# Reshaping a minibinder for a cyclophilin-like domain

Let's begin with the surface the binder covered: a patch of strands and loops, mixing aromatic, aliphatic and charged side chains, on a cyclophilin-like domain-containing protein from Ramlibacter albus.

Here is the target: MKIVIEIDGKPIAATLDDTTMGREFAAMLPLTLTLTDYGNMEKVAELPRKLAPRDAPRGADPDIGDIAYYPAWGKVRIFYKDLGYLDGLVKLGSIDASIAPLQVPGPLRVVIKRLEPAR

And here is the 92-residue starting minibinder: MSEEEKEIKEYRKQIRDLVEEAIKIIEEGFDKEKIEEILKKMKEIVSKIPKDKNKARPDVQMLTNLFKKDAEKNKDQILSLFKQMKEGIDEQ

The predicted pose of the binder on its target:
């Protein structure tokens, strides 16, 4: 599923995986979130409700630009540094464009939404 | 409070104390052996907490990965993560 992450009105293309967790995240859209830096390695935000970890693998090795979820935190995570394998991490999708706008230090207010057809 | 909840609360206190110790060590001069020992103790404690209640496990795993990769190069990231971890524990 194609989605957009808007930062300061600028759209960043992303794709959600066709998985149970990816579809459950998509069902929550649109979302307005404040992404904050965690460990100088990722942007994170709390979701308004927790996703159920169904059919999820034991963990994942996220690439830069991956969008993921950690159930015990209830937070979406977008990685901008390579961290290695993380147990319990569920991949939701990935950024299709440059990750540079997400590497800007400090809080980012974003709108995450499904990609709508052009008018 | 159930017996499980009391045990988890005690484990969180132990993790918080270890995090505070690690921050002090890093700010004093980044003693790799002392930080590695703290990480080993933290890994042991998080192994005892059920996965659905284990908010500290991702931090310990991230710290361990950063430390193994290049502890001195990642000093600032390790310190930042310990501080964020402490802040998160104090809000629980």
């Amino acid at each position: 599923m194609k989605i957009v992450i808007e930062i300061d009105g600028k759209p960043i293309a992303a794709t959600l995986d066709d998985t149970t967790m990816g579809r459950e995240f998509a069902a929550m859209l649109p979302l307005t979130l404040t992404l904050t830096d965690y460990g100088n390695m990722e942007k994170v935000a709390e979701l308004p409700r927790k996703l159920a970890p169904r059919d999820a693998p034991r963990g994942a090795d996220p690439d830069i630009g991956d969008i993921a979820y950690y159930p015990a935190w209830g937070k979406v995570r977008i990685f901008y540094k390579d961290l290695g394998y993380l147990d319990g991490l569920v991949k939701l999708g990935s950024i299709d464009a440059s990750i540079a706008p997400l590497q800007v230090p400090g809080p980012l207010r974003v709108v995450i939404k499904r990609l709508e057809p052009a008018r | 409070m159930s017996e499980e909840e009391k045990e988890i609360k005690e484990y969180r206190k132990q993790i918080r104390d270890l995090v505070e110790e690690a921050i002090k060590i890093i700010e004093e001069g980044f003693d790799k052996e002392k930080i590695e020992e703290i990480l080993k103790k933290m890994k042991e404690i998080v192994s005892k907490i059920p996965k659905d209640k284990n908010k500290a496990r991702p931090d310990v795993q991230m710290l361990t990965n950063l430390f193994k990769k290049d502890a001195e190069k990642n000093k600032d990231q390790i310190l930042s993560l310990f501080k964020q971890m402490k802040e998160g524990i104090d809000e629980q």

Every structure and binding outcome that follows was computed, not measured. Each trial modified the best design so far, the current lead, and was judged against it.

## Trial 1: K55P

The binder's Lys55, in a loop, rested against target Trp73 and hydrogen-bonded to it through its own backbone. Proline was predicted to diminish binding. The variant could not be placed reliably on the target; perhaps proline's rigid ring distorted the loop.

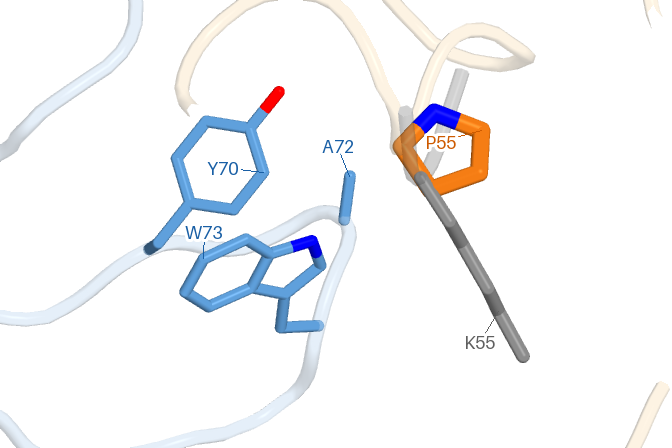
K55P near target Tyr70, Ala72 and Trp73, with the old side chain gray, the new one orange and target residues blue. Each close-up shows one of several predicted models, with close polar atoms joined by dashes; a bond that most other predictions lack is treated as absent in the text.

## Trial 2: Q84S

On binder helix 4, Gln84 touched target Tyr38 and hydrogen-bonded to the target backbone at Asp37 and Gly39. Serine was predicted to be neutral. It kept the Tyr38 and Gly39 contacts, suggesting that the Asp37 bond was dispensable.

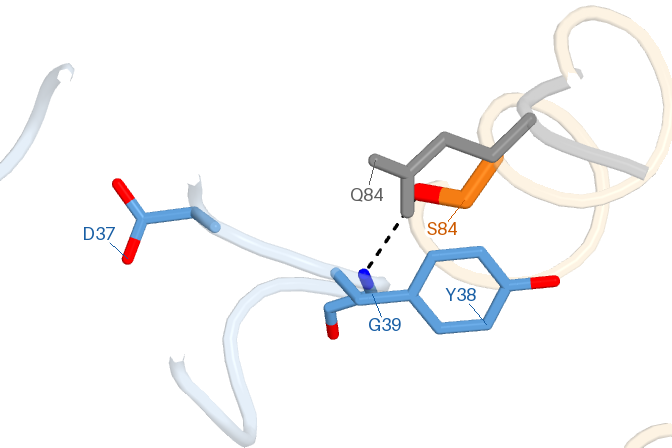
Q84S beside target Asp37, Tyr38 and Gly39.

## Trial 3: K69H

Lys69, on binder helix 3, hydrogen-bonded to the backbone of target Asp82. Histidine left predicted binding about the same. It made no lasting contact, so that bond probably contributed little.

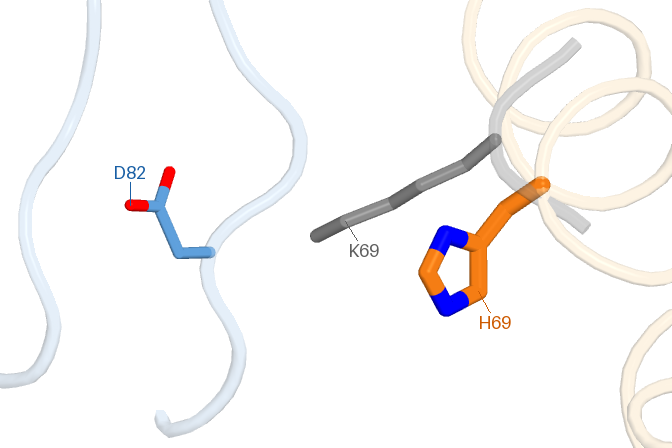
K69H with target Asp82.

## Trial 4: Q77N+Q84D+G88E

These replacements all fell on binder helix 4. Gln77 touched target Asn40 and bonded to its backbone, Gln84 met target Asp37 through Gly39, and Gly88 had no regular partner. The combination was predicted to boost binding and became the current lead.

The binder's Asn77 hydrogen-bonded to target Lys81 and the Gly39 and Asn40 backbone, and lay against Met41. Binder Asp84 held target Tyr38 and Gly39, while binder Glu88 reached target Tyr38 and Trp73 and formed a salt bridge with Lys75. This trial alone could not divide the credit.

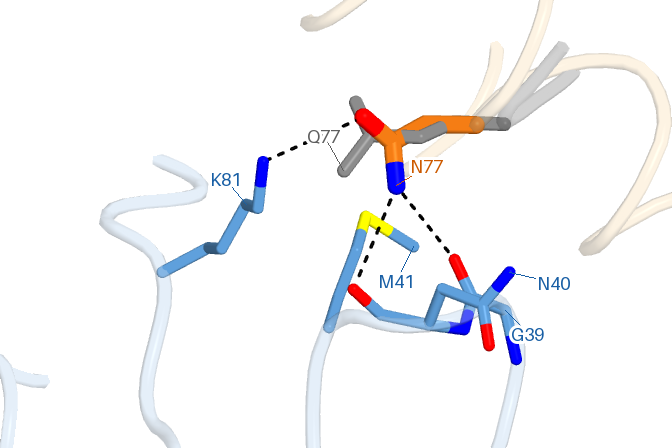
Q77N among target Gly39, Asn40, Met41 and Lys81.

## Trial 5: F67L

Phe67, on binder helix 3, had no consistent contact with the target. The leucine variant was a better predicted binder and was carried forward. Leucine stayed off the target too, and although the binder's Asn54 regained a backbone bond to target Tyr70, the contacts offered no clear explanation.

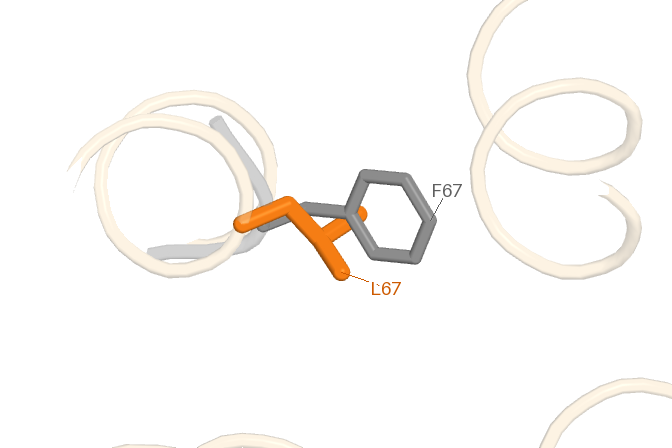
F67L, with no target residue close enough to draw.

## Trial 6: N65D

Nearby, the binder's Asn65 hydrogen-bonded to the backbone of target Leu83. Aspartate was predicted to be deleterious. It bonded to the backbone of target Gly84 instead. Asparagine can donate a hydrogen bond to a carbonyl and charged aspartate cannot, which may explain the loss.

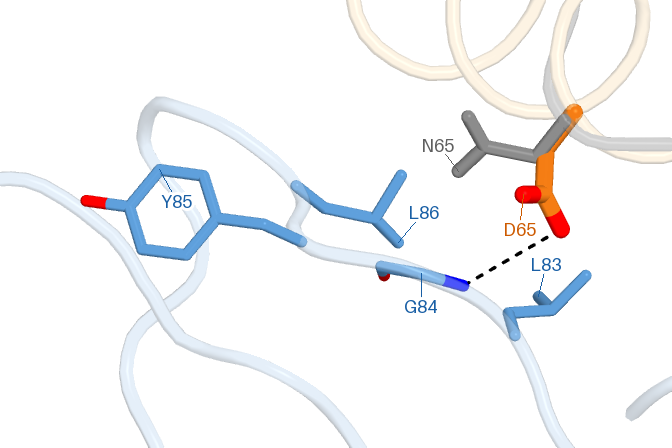
N65D along target Leu83, Gly84, Tyr85 and Leu86.

## Trial 7: P58W

Pro58, early in binder helix 3, leaned on target Tyr70. Tryptophan made no appreciable difference to predicted binding. It spread across target Tyr70, Trp73, Arg77, Phe79, Leu86 and Leu89, but hydrogen bonds from the binder's Asn54 and Glu88 disappeared. Accommodating the large ring may have cost what it gained.

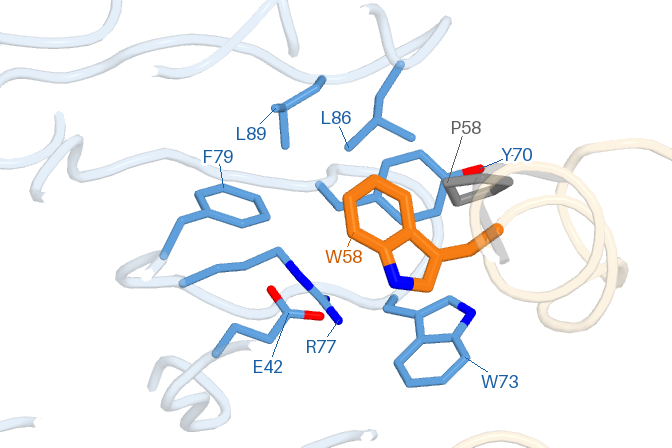
P58W amid target Tyr70, Trp73, Arg77, Phe79, Leu86 and Leu89.

## Trial 8: E88N

Recall that the binder's Glu88 touched target Tyr38, hydrogen-bonded to Trp73 and paired with Lys75. Its replacement by asparagine was predicted to be neutral. Asn88 only grazed those residues, so even the salt bridge seemed to add little.

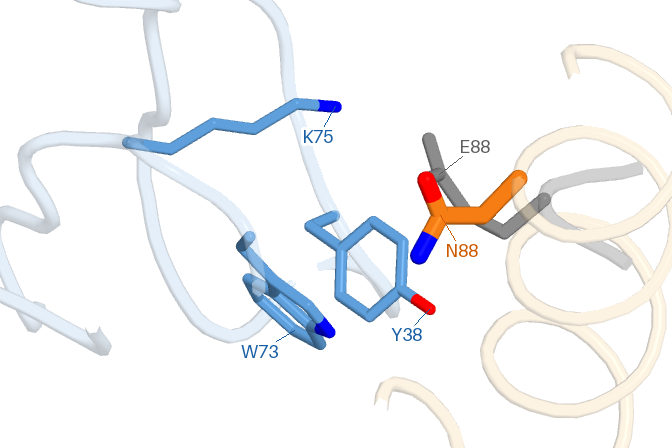
E88N near target Tyr38, Trp73 and Lys75.

## Trial 9: D84A

The binder's Asp84 sat against target Tyr38 and bonded to the Gly39 backbone. With alanine, the design was expected to be a much weaker binder. The Tyr38 contact survived, but the hydrogen bond vanished, and binder Asn77 let go of target Gly39 through Met41. Glutamine, serine and aspartate had all bonded to Gly39, a link that plausibly seated helix 4.

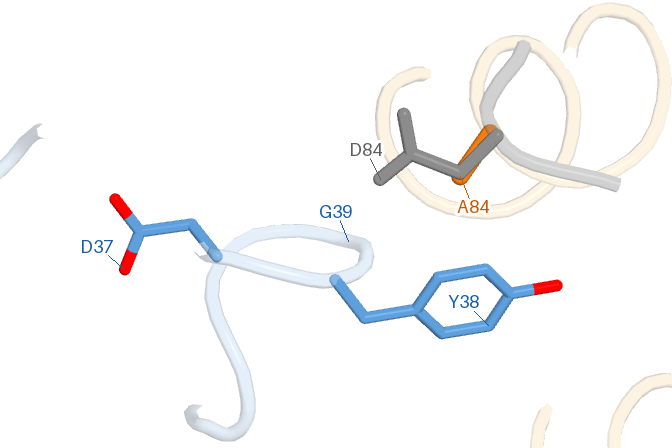
D84A beside target Asp37, Tyr38 and Gly39.

## Trial 10: L81D

A helical turn away, the binder's Leu81 nestled against target Tyr38, Gly39 and Met41. Aspartate was predicted to diminish binding sharply. No dependable bound arrangement emerged, likely because burying a charge against this largely nonpolar patch was too costly.

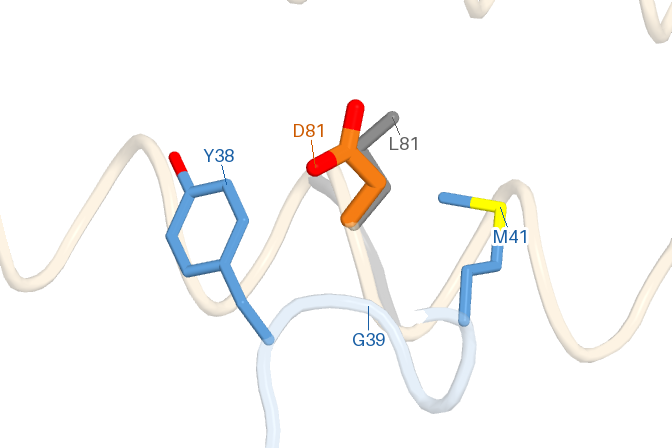
L81D laid onto the earlier design's pose, with target Tyr38, Gly39 and Met41.

## Trial 11: P58T

Back to the binder's Pro58, which still rested on target Tyr70. Threonine was predicted to be highly beneficial, and this variant became the current lead.

Thr58 kept that contact, reached target Leu86 and hydrogen-bonded to target Arg77. The binder's Lys55 also gained a bond to target Tyr38. A compact side chain bearing a hydroxyl apparently gave the arginine a partner that neither proline nor tryptophan had supplied.

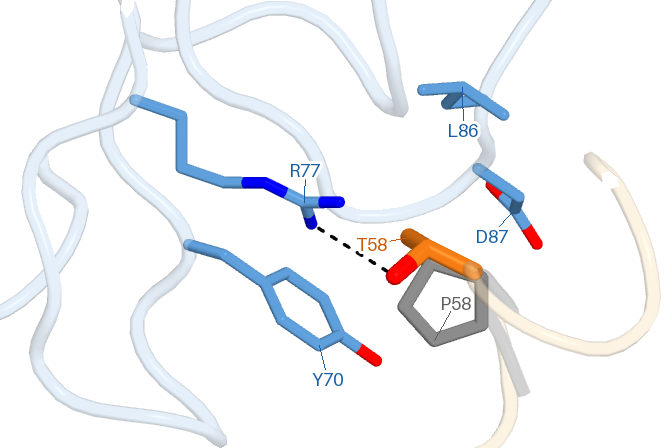
P58T with target Tyr70, Arg77, Leu86 and Asp87.

## Trial 12: E88G

In the current lead, Glu88 still engaged target Trp73 and Lys75. Restoring glycine left predicted binding essentially unchanged, and glutamate stayed. Glycine held no persistent contact, which suggested that trial 4 had owed more to Q77N, Q84D or both.

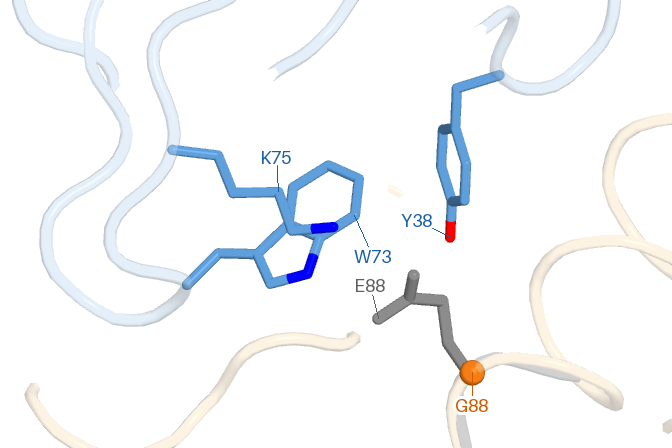
E88G near target Tyr38, Trp73 and Lys75.

## Trial 13: D52E+L66D+K69R

The binder's loop residue Asp52 brushed target Ala72. On its helix 3, Leu66 lay against target Met41 and Leu83, and Lys69 skimmed target Asp82. Together, the replacements made a far poorer predicted binder.

Glu52 remained marginal and Arg69 bonded to the backbone of target Asp82, but Asp66 scarcely reached target Met41, and binder Asn77 lost its backbone partners. I suspect the charge at position 66, though no variant isolated it.

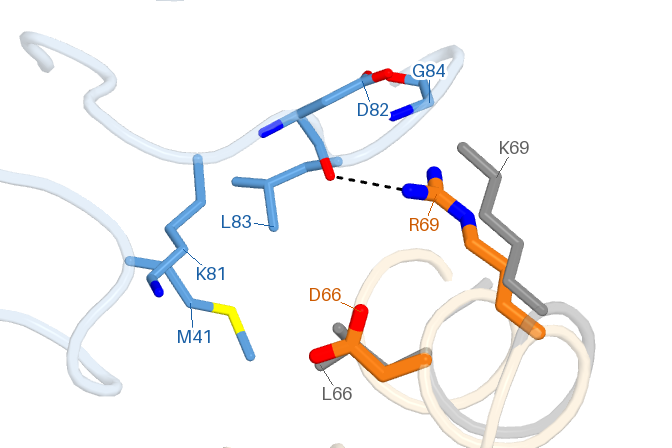
L66D+K69R beside target Met41, Asp82 and Leu83.

## Trial 14: M62E

Met62, on binder helix 3, covered target Leu83 and Leu86. Glutamate was predicted to be strongly deleterious. It still touched those leucines and even formed a salt bridge with target Arg77, but it also approached target Glu42. Repulsion and the cost of burying a carboxylate probably outweighed the new pairing.

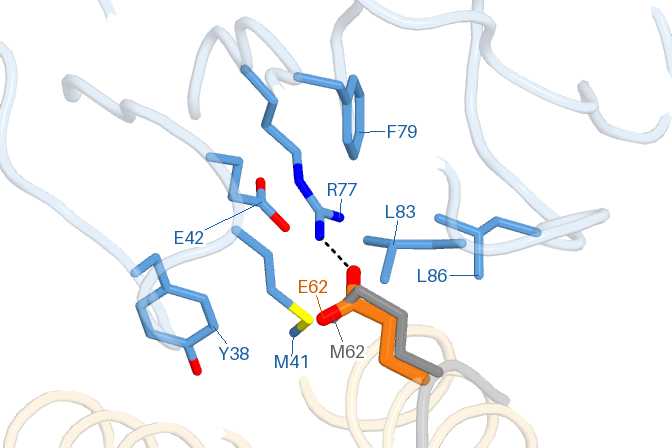
M62E among target Glu42, Arg77, Leu83 and Leu86.

## Trial 15: K51E

The binder's loop residue Lys51 lay near the similarly charged target Arg58. Reversing its charge was predicted to be neutral. Glu51 made only glancing contact with target Ala72 and no salt bridge; perhaps water had already screened the repulsion.

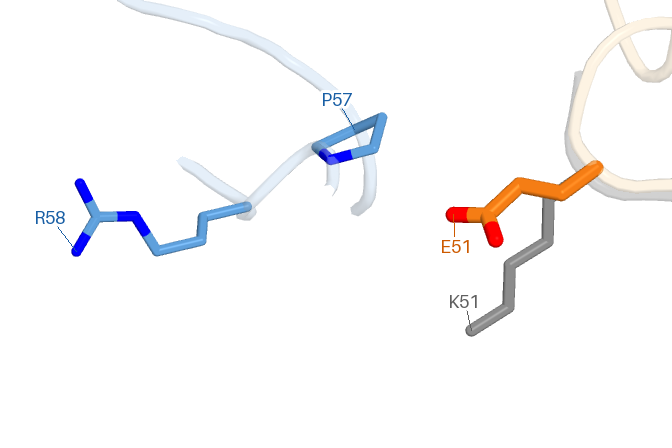
K51E with target Pro57 and Arg58.

## Trial 16: I15L+R57D+T58P

Ile15, on binder helix 1, had no stable target partner. On helix 3, Arg57 formed a salt bridge with target Asp87 while lying near target Arg58, and Thr58 engaged target Tyr70, Arg77 and Leu86. This variant was expected to be a far weaker binder.

Leu15 stayed off the interface. Asp57 hydrogen-bonded to target Tyr70 but faced the negative charge of Asp87, and Pro58 retained only Tyr70. Undoing trial 11 probably hurt, and repulsion may have added to it, but the effects were not separated.

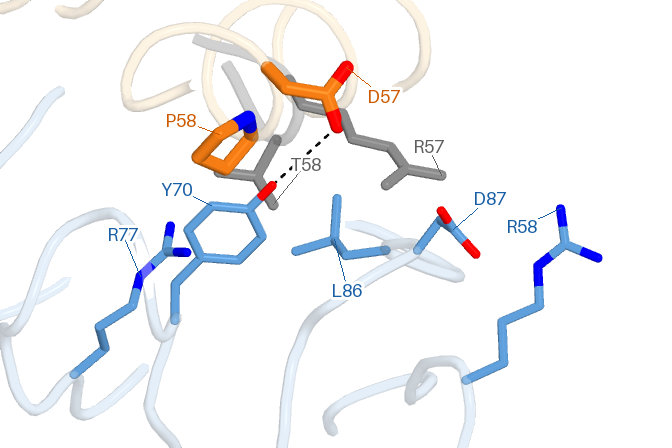
R57D+T58P near target Arg58, Tyr70, Arg77, Leu86 and Asp87.

## The resulting design: P58T+F67L+Q77N+Q84D+G88E

The best design overall came from trial 11 and was a far better predicted binder than the start, with a confidently modelled interface.

Its sequence: MSEEEKEIKEYRKQIRDLVEEAIKIIEEGFDKEKIEEILKKMKEIVSKIPKDKNKARTDVQMLTNLLKKDAEKNKDNILSLFKDMKEEIDEQ

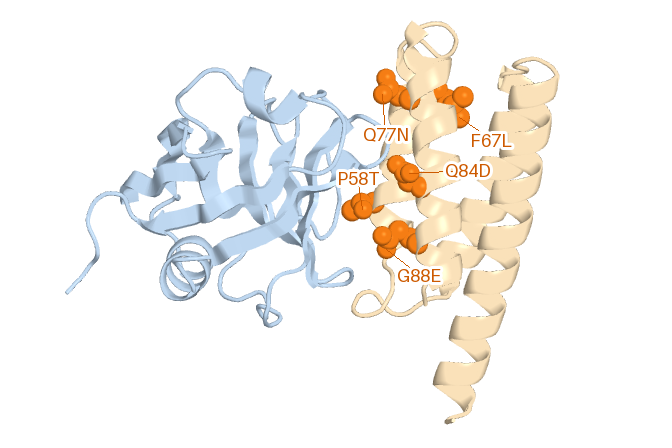
The final complex, with the target pale blue, the binder pale orange and side chains that differ from the start as orange spheres.

So what does this target want? On binder helix 3, the predictions favored a small hydrogen-bonding threonine at 58, facing target Arg77, and asparagine at 65 for the target backbone. They favored nonpolar side chains in the middle of the interface: binder Met62 against target Leu83 and Leu86, binder Leu81 against target Tyr38 and Met41, and probably binder Leu66.

On helix 4, they favored a polar residue at 84 able to bond to the backbone of target Gly39, possibly helped by binder Asn77. Off the interface, leucine was preferred to phenylalanine at binder position 67, for unclear reasons, while positions 51, 69 and 88 tolerated the single replacements tried.

The predictions argued against proline at binder position 55, alanine at 84, and acidic residues at 62, 65 and 81, with less certain warnings against aspartate at 57 and 66. Above all, they favored keeping the nonpolar center uncharged and surrounding it with well-placed hydrogen bonds.